The target is a bacterial HEAT repeat domain-containing protein, a fold built from stacked helices. Its site is broad, with many acidic side chains around exposed aromatic and aliphatic patches.

Target sequence: MIERNPEEAGMDLKTLLDTPPWDWPPDAGMMLWRILTDQRATASDRLVAAELAGDFTVINDDLADALLTIASSADEPEQLRARAAISLGPVLEQADTDGFEDPDDVPITERTFRNIQESLEKLYLGNSTPKEVRRRSLEASVRAPQLWHQGAIRHAYSSGDQEWMLTAVFSMRWVRGFDDQILLALKSGDPEMKFQAVIAAGNWELDAAWSSIIALLNDAHSPKPLLLAAIGAVGSIRPAEAREVLVDLADSDDEEIAEAVDEALAPADIASDEENGDEEQWVN

The starting design, an 88-residue helical minibinder: MKFEKILEKIAKKFIKELVYFLGSPRKVAKKKLKKILKEYLKDNPELKKEYKSEEEFVNDLYDYIFNNFRPEIWRAYKRYKRENGYWR

The predicted pose of the binder on its target:
């Protein structure tokens, strides 16, 4: 058996992509930053680095600034700019949710957070910004909703452009006020549109979506990602009814499906622990 | 209910949220788990009788999850990235 010396090589990017973040080396963030700021790095390496740099284990002000610099640079390839923009979404959501009263709660400063928000809005509005970069900028920025998002989402949905409509329905996962559009998107012939609409319906616990989502669960032709989203939405929309609806899927040979059912039923199972008899053991 | 059964129920309930936290440094992850546990205890106050300290409970929960649910959390992490367009 031949073992690599980890001190000599460090972990390469492809290995990081297939490694859980809790197993990444402590210098992974610095490596990603170096690749993002090195114009001589390969396009493939920079795309992977842009994707990974948004991860909660590594993101900080320096990585966020590197991603934003790439997204804003007309000299960078469009695909890389788009990847950098979308990678900023998770930290925006975390900052919006947790706030800045405790600096340990969010891996970026409030100044960096506001700079990201302003820059992504500027990219979305920019006449010279390529379509894919504009779409990813909207999709990232909605994770920390601002007043301009309602109008931007409505405009994108009404555009008649399939890609913009998909971006709009994705964005509706984060911004309330689009129940009718979500219900229409659930009936789309486009599986990706349906996928986004199902998640949005679950996020807002949209009861009117119930029958459409049940139909997707029962359709043998539903692609696996859509099925997984529907399982989650059922648990969110009507948790009391979820066990009966998901009973056959709970026994699936597919571990991912069975796990999704367990996740969807967890709120209902806690509420009904009395059937297990365990709840009496907790009371003194 | 045994303490391990309690840890298992919490782990399964929060597997999706735990994706974000188990990728973080141990200290940060435990702080986030503490916030999740506080929310859970509001609805399940009887659990306070089962642990000596909140810090000890959080440490036990972290170790239990990390030792028993790593494949499930890794699959949930990949599903999260697929759903949020990181690689589109």

All structures here are computed, and every outcome is judged from a modelled interface rather than measured. Mutated residues always belong to the binder, and the partners they touch belong to the target.

## Trial 1: Helix 4 and the tail

Ala76 in helix 4 grazes Glu263, and Tyr86 in the tail loop rests on Pro90. What does Ala76Tyr/Tyr86Leu do?

Prediction: The pair is advantageous and gives the new parent sequence. The pose shifts, with Tyr76 lying against Glu263 and Leu86 against the target's Ile86. Longer reach or a better hydrophobic fit could each be responsible.

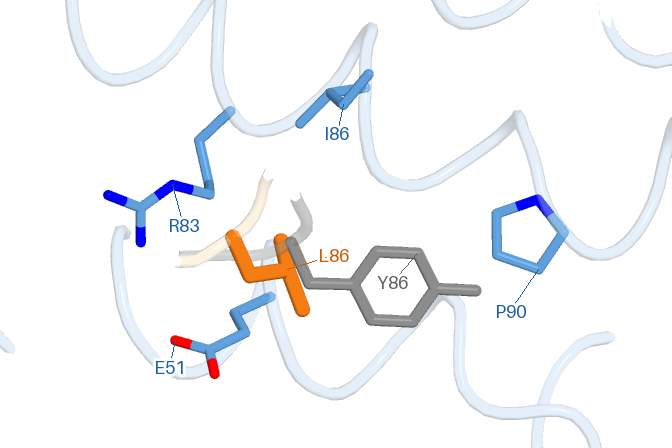
Tyr86Leu near target Glu51, Arg83, Ile86 and Pro90, with the old side chain gray, the new one orange and the target's residues blue. Each close-up shows one of several predicted models, with close polar atoms joined by dashes; the text follows the consensus of the predictions, so the two can differ.

## Trial 2: An added hydroxyl

Phe21 in helix 1 has no lasting partner. Does Phe21Tyr matter?

Prediction: It is tolerated, and the parent sequence stays. The pose moves, but Tyr21 only brushes Asp98, probably too lightly to count.

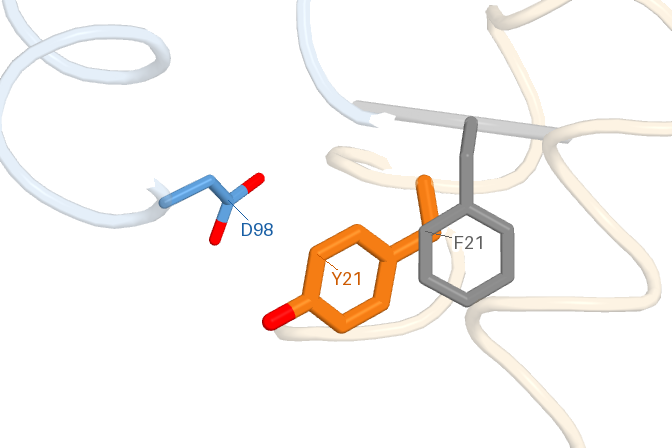
Phe21Tyr near target Asp98.

## Trial 3: Two tyrosines

Tyr20 in helix 1 leans on Phe56 and hydrogen-bonds to Glu93, while Tyr80 in helix 4 hydrogen-bonds to Arg143. How does Tyr20His/Tyr80Glu fare?

Prediction: It comes out level and is not kept. His20 still meets Phe56, and Glu80 finds no partner, suggesting that neither hydrogen bond is essential.

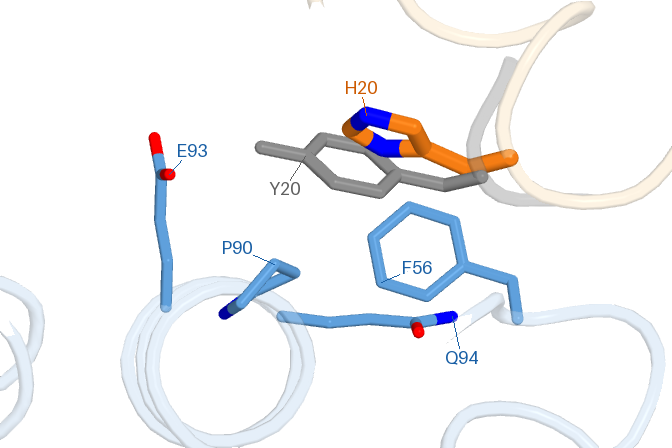
Tyr20His near target Phe56, Pro90, Glu93 and Gln94.

## Trial 4: Across three helices

Leu22 in helix 1 touches Trp22, and Lys32 in helix 2 hydrogen-bonds to the backbone of Asp105. In helix 4, Trp74 covers Thr19 through Trp22, and Arg82 pairs with Glu256. What follows from Leu22Pro/Lys32Arg/Trp74Leu/Arg82Lys?

Prediction: Modelled binding is far weaker, and the set is dropped. The binder cannot be placed reliably. Leucine may fail to replace the broad tryptophan ring, or proline may distort helix 1, but neither is tested alone.

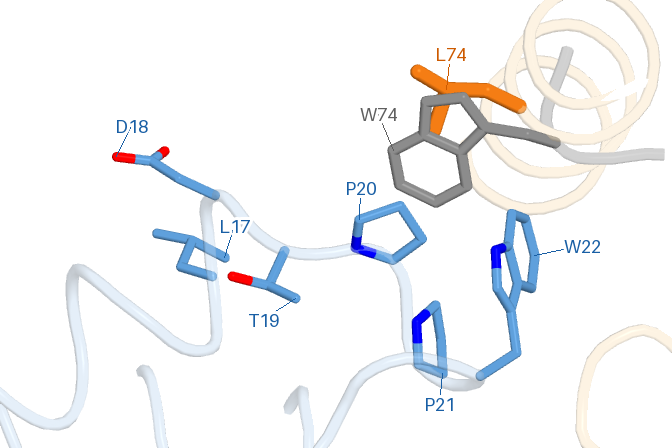
Trp74Leu near target Leu17, Asp18, Thr19, Pro20, Pro21 and Trp22.

## Trial 5: Scattered positions

Lys9 in helix 1 pairs with Asp273, and Glu50 in helix 3 is free. Glu83 in helix 4 lies on Phe195 and Ile199, with a backbone hydrogen bond to Arg173, while Leu86 touches the target's Ile86. Where does Lys9Arg/Glu50Gly/Glu83Asp/Leu86Tyr land?

Prediction: It ties with the parent sequence, which remains. Arg9 meets Ala266 and Ile270, Tyr86 meets Arg83 and Ile86, and Gly50 and the shorter Asp83 hardly reach the target. Gains and losses may cancel.

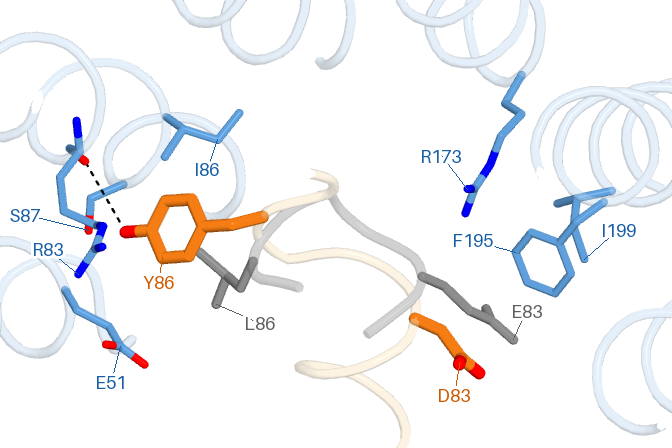
Leu86Tyr and Glu83Asp near target Glu51, Arg83, Ile86, Ser87, Arg173, Phe195 and Ile199.

## Trial 6: A tail tryptophan

Trp87 makes no consistent contact. What about Trp87Glu?

Prediction: This design is more likely to bind, by the model, and becomes the parent sequence. Glu87 gains a backbone hydrogen bond to Arg83. Such a bond need not require glutamate, so shedding an idle ring may simply let the tail settle.

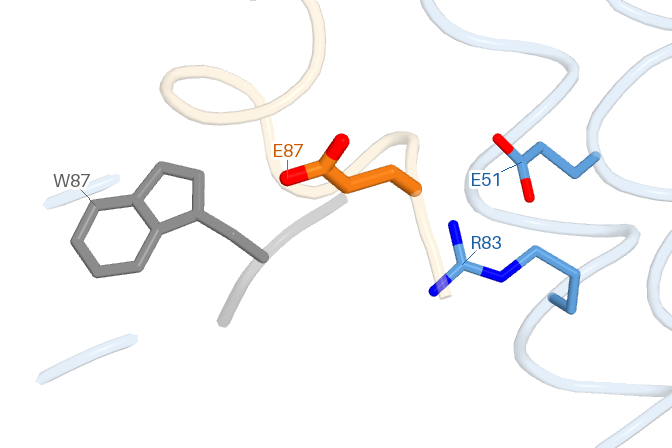
Trp87Glu near target Glu51 and Arg83, with the old binder laid onto the new pose.

## Trial 7: Mostly helix 1

In helix 1, Lys2 touches Asn284, Ile6 touches Trp282, and Lys16 pairs with Glu93. Glu72 in helix 4 sits near the like charges of Glu259 and Glu263. What is the effect of Lys2Ala/Ile6Asn/Lys16Val/Glu72Gln?

Prediction: The set is tolerated but not adopted. In a shifted pose, Val16 reaches Phe56 and the other three disengage. Relief from repulsion may offset the lost contacts.

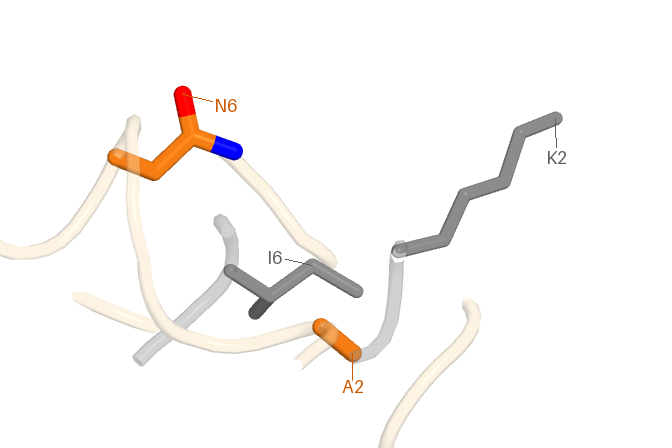
Lys2Ala and Ile6Asn, with the old binder laid onto the new pose and no target residue close enough to draw.

## Trial 8: Two rings

Neither Ile10 nor Phe21 in helix 1 holds a steady contact. How does Ile10Phe/Phe21Tyr compare?

Prediction: It comes out behind and is discarded. Phe10 finds nothing, and Tyr21 meets Gln94. The binder's Val19, Tyr20 and Leu22 lose their contacts with Phe56, Glu93 and Trp22 respectively, so this stretch may seat less well.

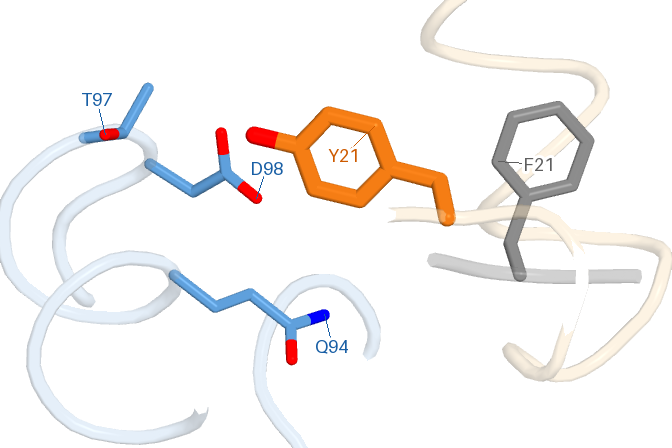
Phe21Tyr near target Gln94, Thr97 and Asp98.

## Trial 9: One turn apart

Ile10 is free, and Lys13, a helical turn along, touches Ile270. What happens with Ile10Phe/Lys13Leu?

Prediction: The design is predicted to bind better, and both mutations are carried forward. Phe10 contacts Ile270 and Trp282, while Leu13 covers Ala266, Pro267 and Ile270. Leucine suits this nonpolar patch and may help bring Phe10 into reach.

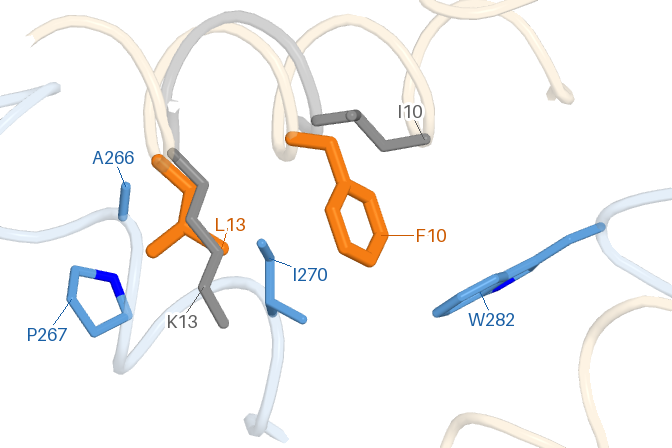
Lys13Leu and Ile10Phe near target Ala266, Pro267, Ile270 and Trp282.

## Trial 10: Position 21

Phe21 still lacks a regular partner. What does Phe21Tyr do in this parent sequence?

Prediction: It is severely damaging and is left out. Tyr21 lies against Phe56 and Gln94, while binder Lys12 loses its salt bridge to Asp262 and binder Ile15 leaves Glu263. These changes do not readily explain so large a drop. The contrast with trial 2 shows how much the surrounding sequence matters.

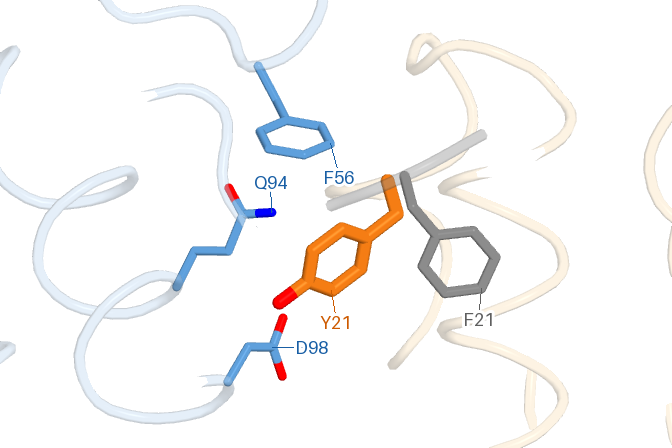
Phe21Tyr near target Phe56, Gln94 and Asp98.

## Trial 11: A proline

Tyr20 now only skims Phe56, Pro90, Glu93, Gln94 and Arg143. Does Tyr20Pro help or hurt?

Prediction: Computed binding is stronger, making this the parent sequence. Pro20 sits on Phe56, and binder Phe21 now reaches Phe56 and Gln94, although binder Phe10 leaves Trp282. Proline stacks well on aromatic rings, and its compactness may allow a closer approach than tyrosine or histidine.

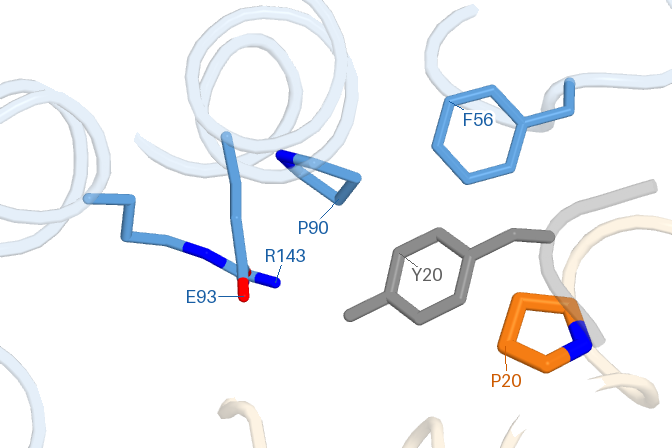
Tyr20Pro near target Phe56, Pro90, Glu93 and Arg143.

## Trial 12: Helices 1 and 4

Phe21 touches Phe56 and Gln94, Leu22 and Ile73 both touch the target's Trp22, and Arg82 pairs with Glu256. What comes of Phe21Tyr/Leu22Met/Ile73Leu/Arg82Tyr?

Prediction: The combination comes out ahead and is kept whole. The first three positions retain their partners, while Tyr82 trades the salt bridge for contact with Phe195 and Pro225. That nonpolar patch plausibly suits a ring, but no mutation is isolated, and Tyr21 may just be a passenger.

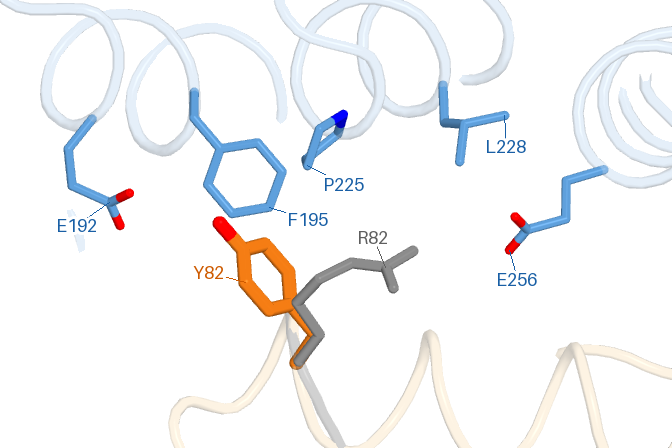
Arg82Tyr near target Glu192, Phe195, Pro225, Leu228 and Glu256.

## Trial 13: Lysine or arginine

Lys9 lies along Ile270 and forms a salt bridge with Asp273. Does Lys9Arg make a difference?

Prediction: Expected binding is about unchanged, so lysine stays. Arg9 pairs with both Asp269 and Asp273, but an extra salt bridge exposed to water may be worth little.

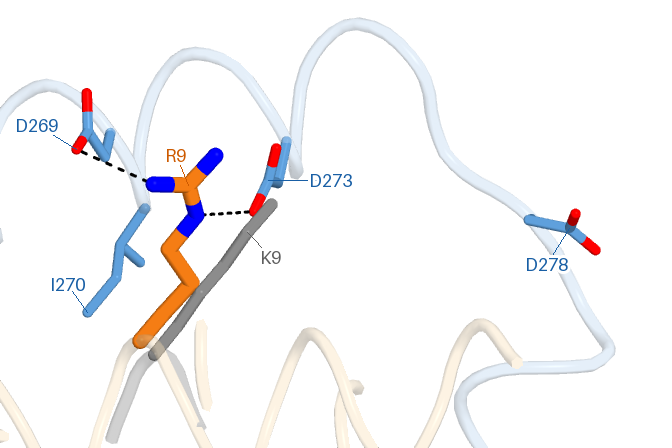
Lys9Arg near target Asp269, Ile270, Asp273 and Asp278.

## Trial 14: The C-terminus

Arg88 pairs with Glu139, makes a backbone hydrogen bond to Arg83, and presses against the like-charged Arg136. What does Arg88Ala change?

Prediction: It is tolerated, and the parent sequence stands. Ala88 only grazes Glu51 and Arg83. Attraction and repulsion may have roughly balanced for the arginine.

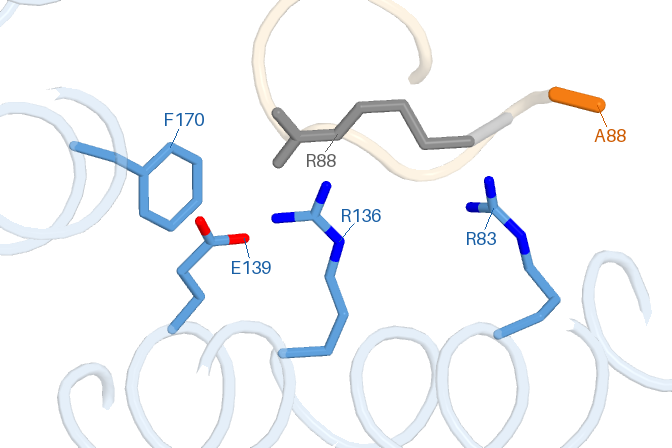
Arg88Ala near target Arg83, Arg136, Glu139 and Phe170.

## What the target wants

The best design is the one from trial 12. It has a confidently modelled interface and is predicted to bind far better than the start.

Final sequence: MKFEKILEKFAKLFIKELVPYMGSPRKVAKKKLKKILKEYLKDNPELKKEYKSEEEFVNDLYDYIFNNFRPELWRYYKRYKYENGLER

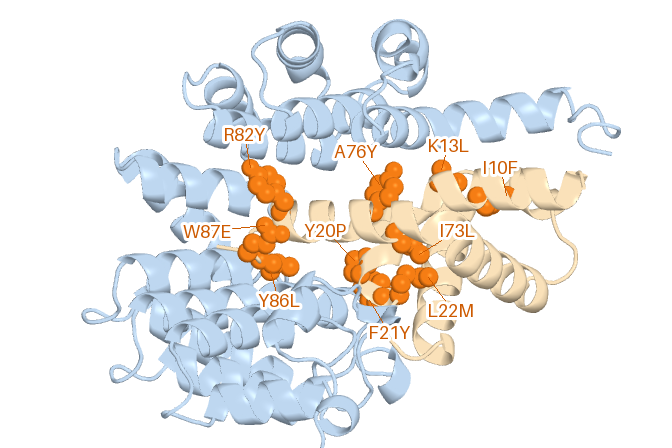
The final complex, with the target pale blue, the binder pale orange and side chains that differ from the start as orange spheres.

The predictions favor nonpolar cover for the target's exposed patches. Binder Phe10 and Leu13 serve the Ala266 to Ile270 surface, compact Pro20 meets Phe56, Tyr82 meets Phe195 and Pro225, and Leu86 meets Ile86 and Pro90. Binder Val19, Met22, Phe66 and Leu73 gather around the target's Trp22, with the large ring of binder Trp74 over Asp18 to Pro20.

Polar contacts complete the interface. Binder Tyr76 and Tyr77 hydrogen-bond to Glu263 and Asp55, and the backbone of Glu87 to Arg83. Binder lysines 9, 12, 31, 35 and 81 and arginines 70, 75 and 79 face acidic partners, although an extra salt bridge from position 9 brings no predicted gain.

The predictions argue against idle bulk at binder positions 20 and 87, and against combining proline at 22 with a smaller residue at 74, though the blame there is unresolved. Tyrosine at 21 calls for caution, since it appears in an improved design only alongside Pro20 and other mutations.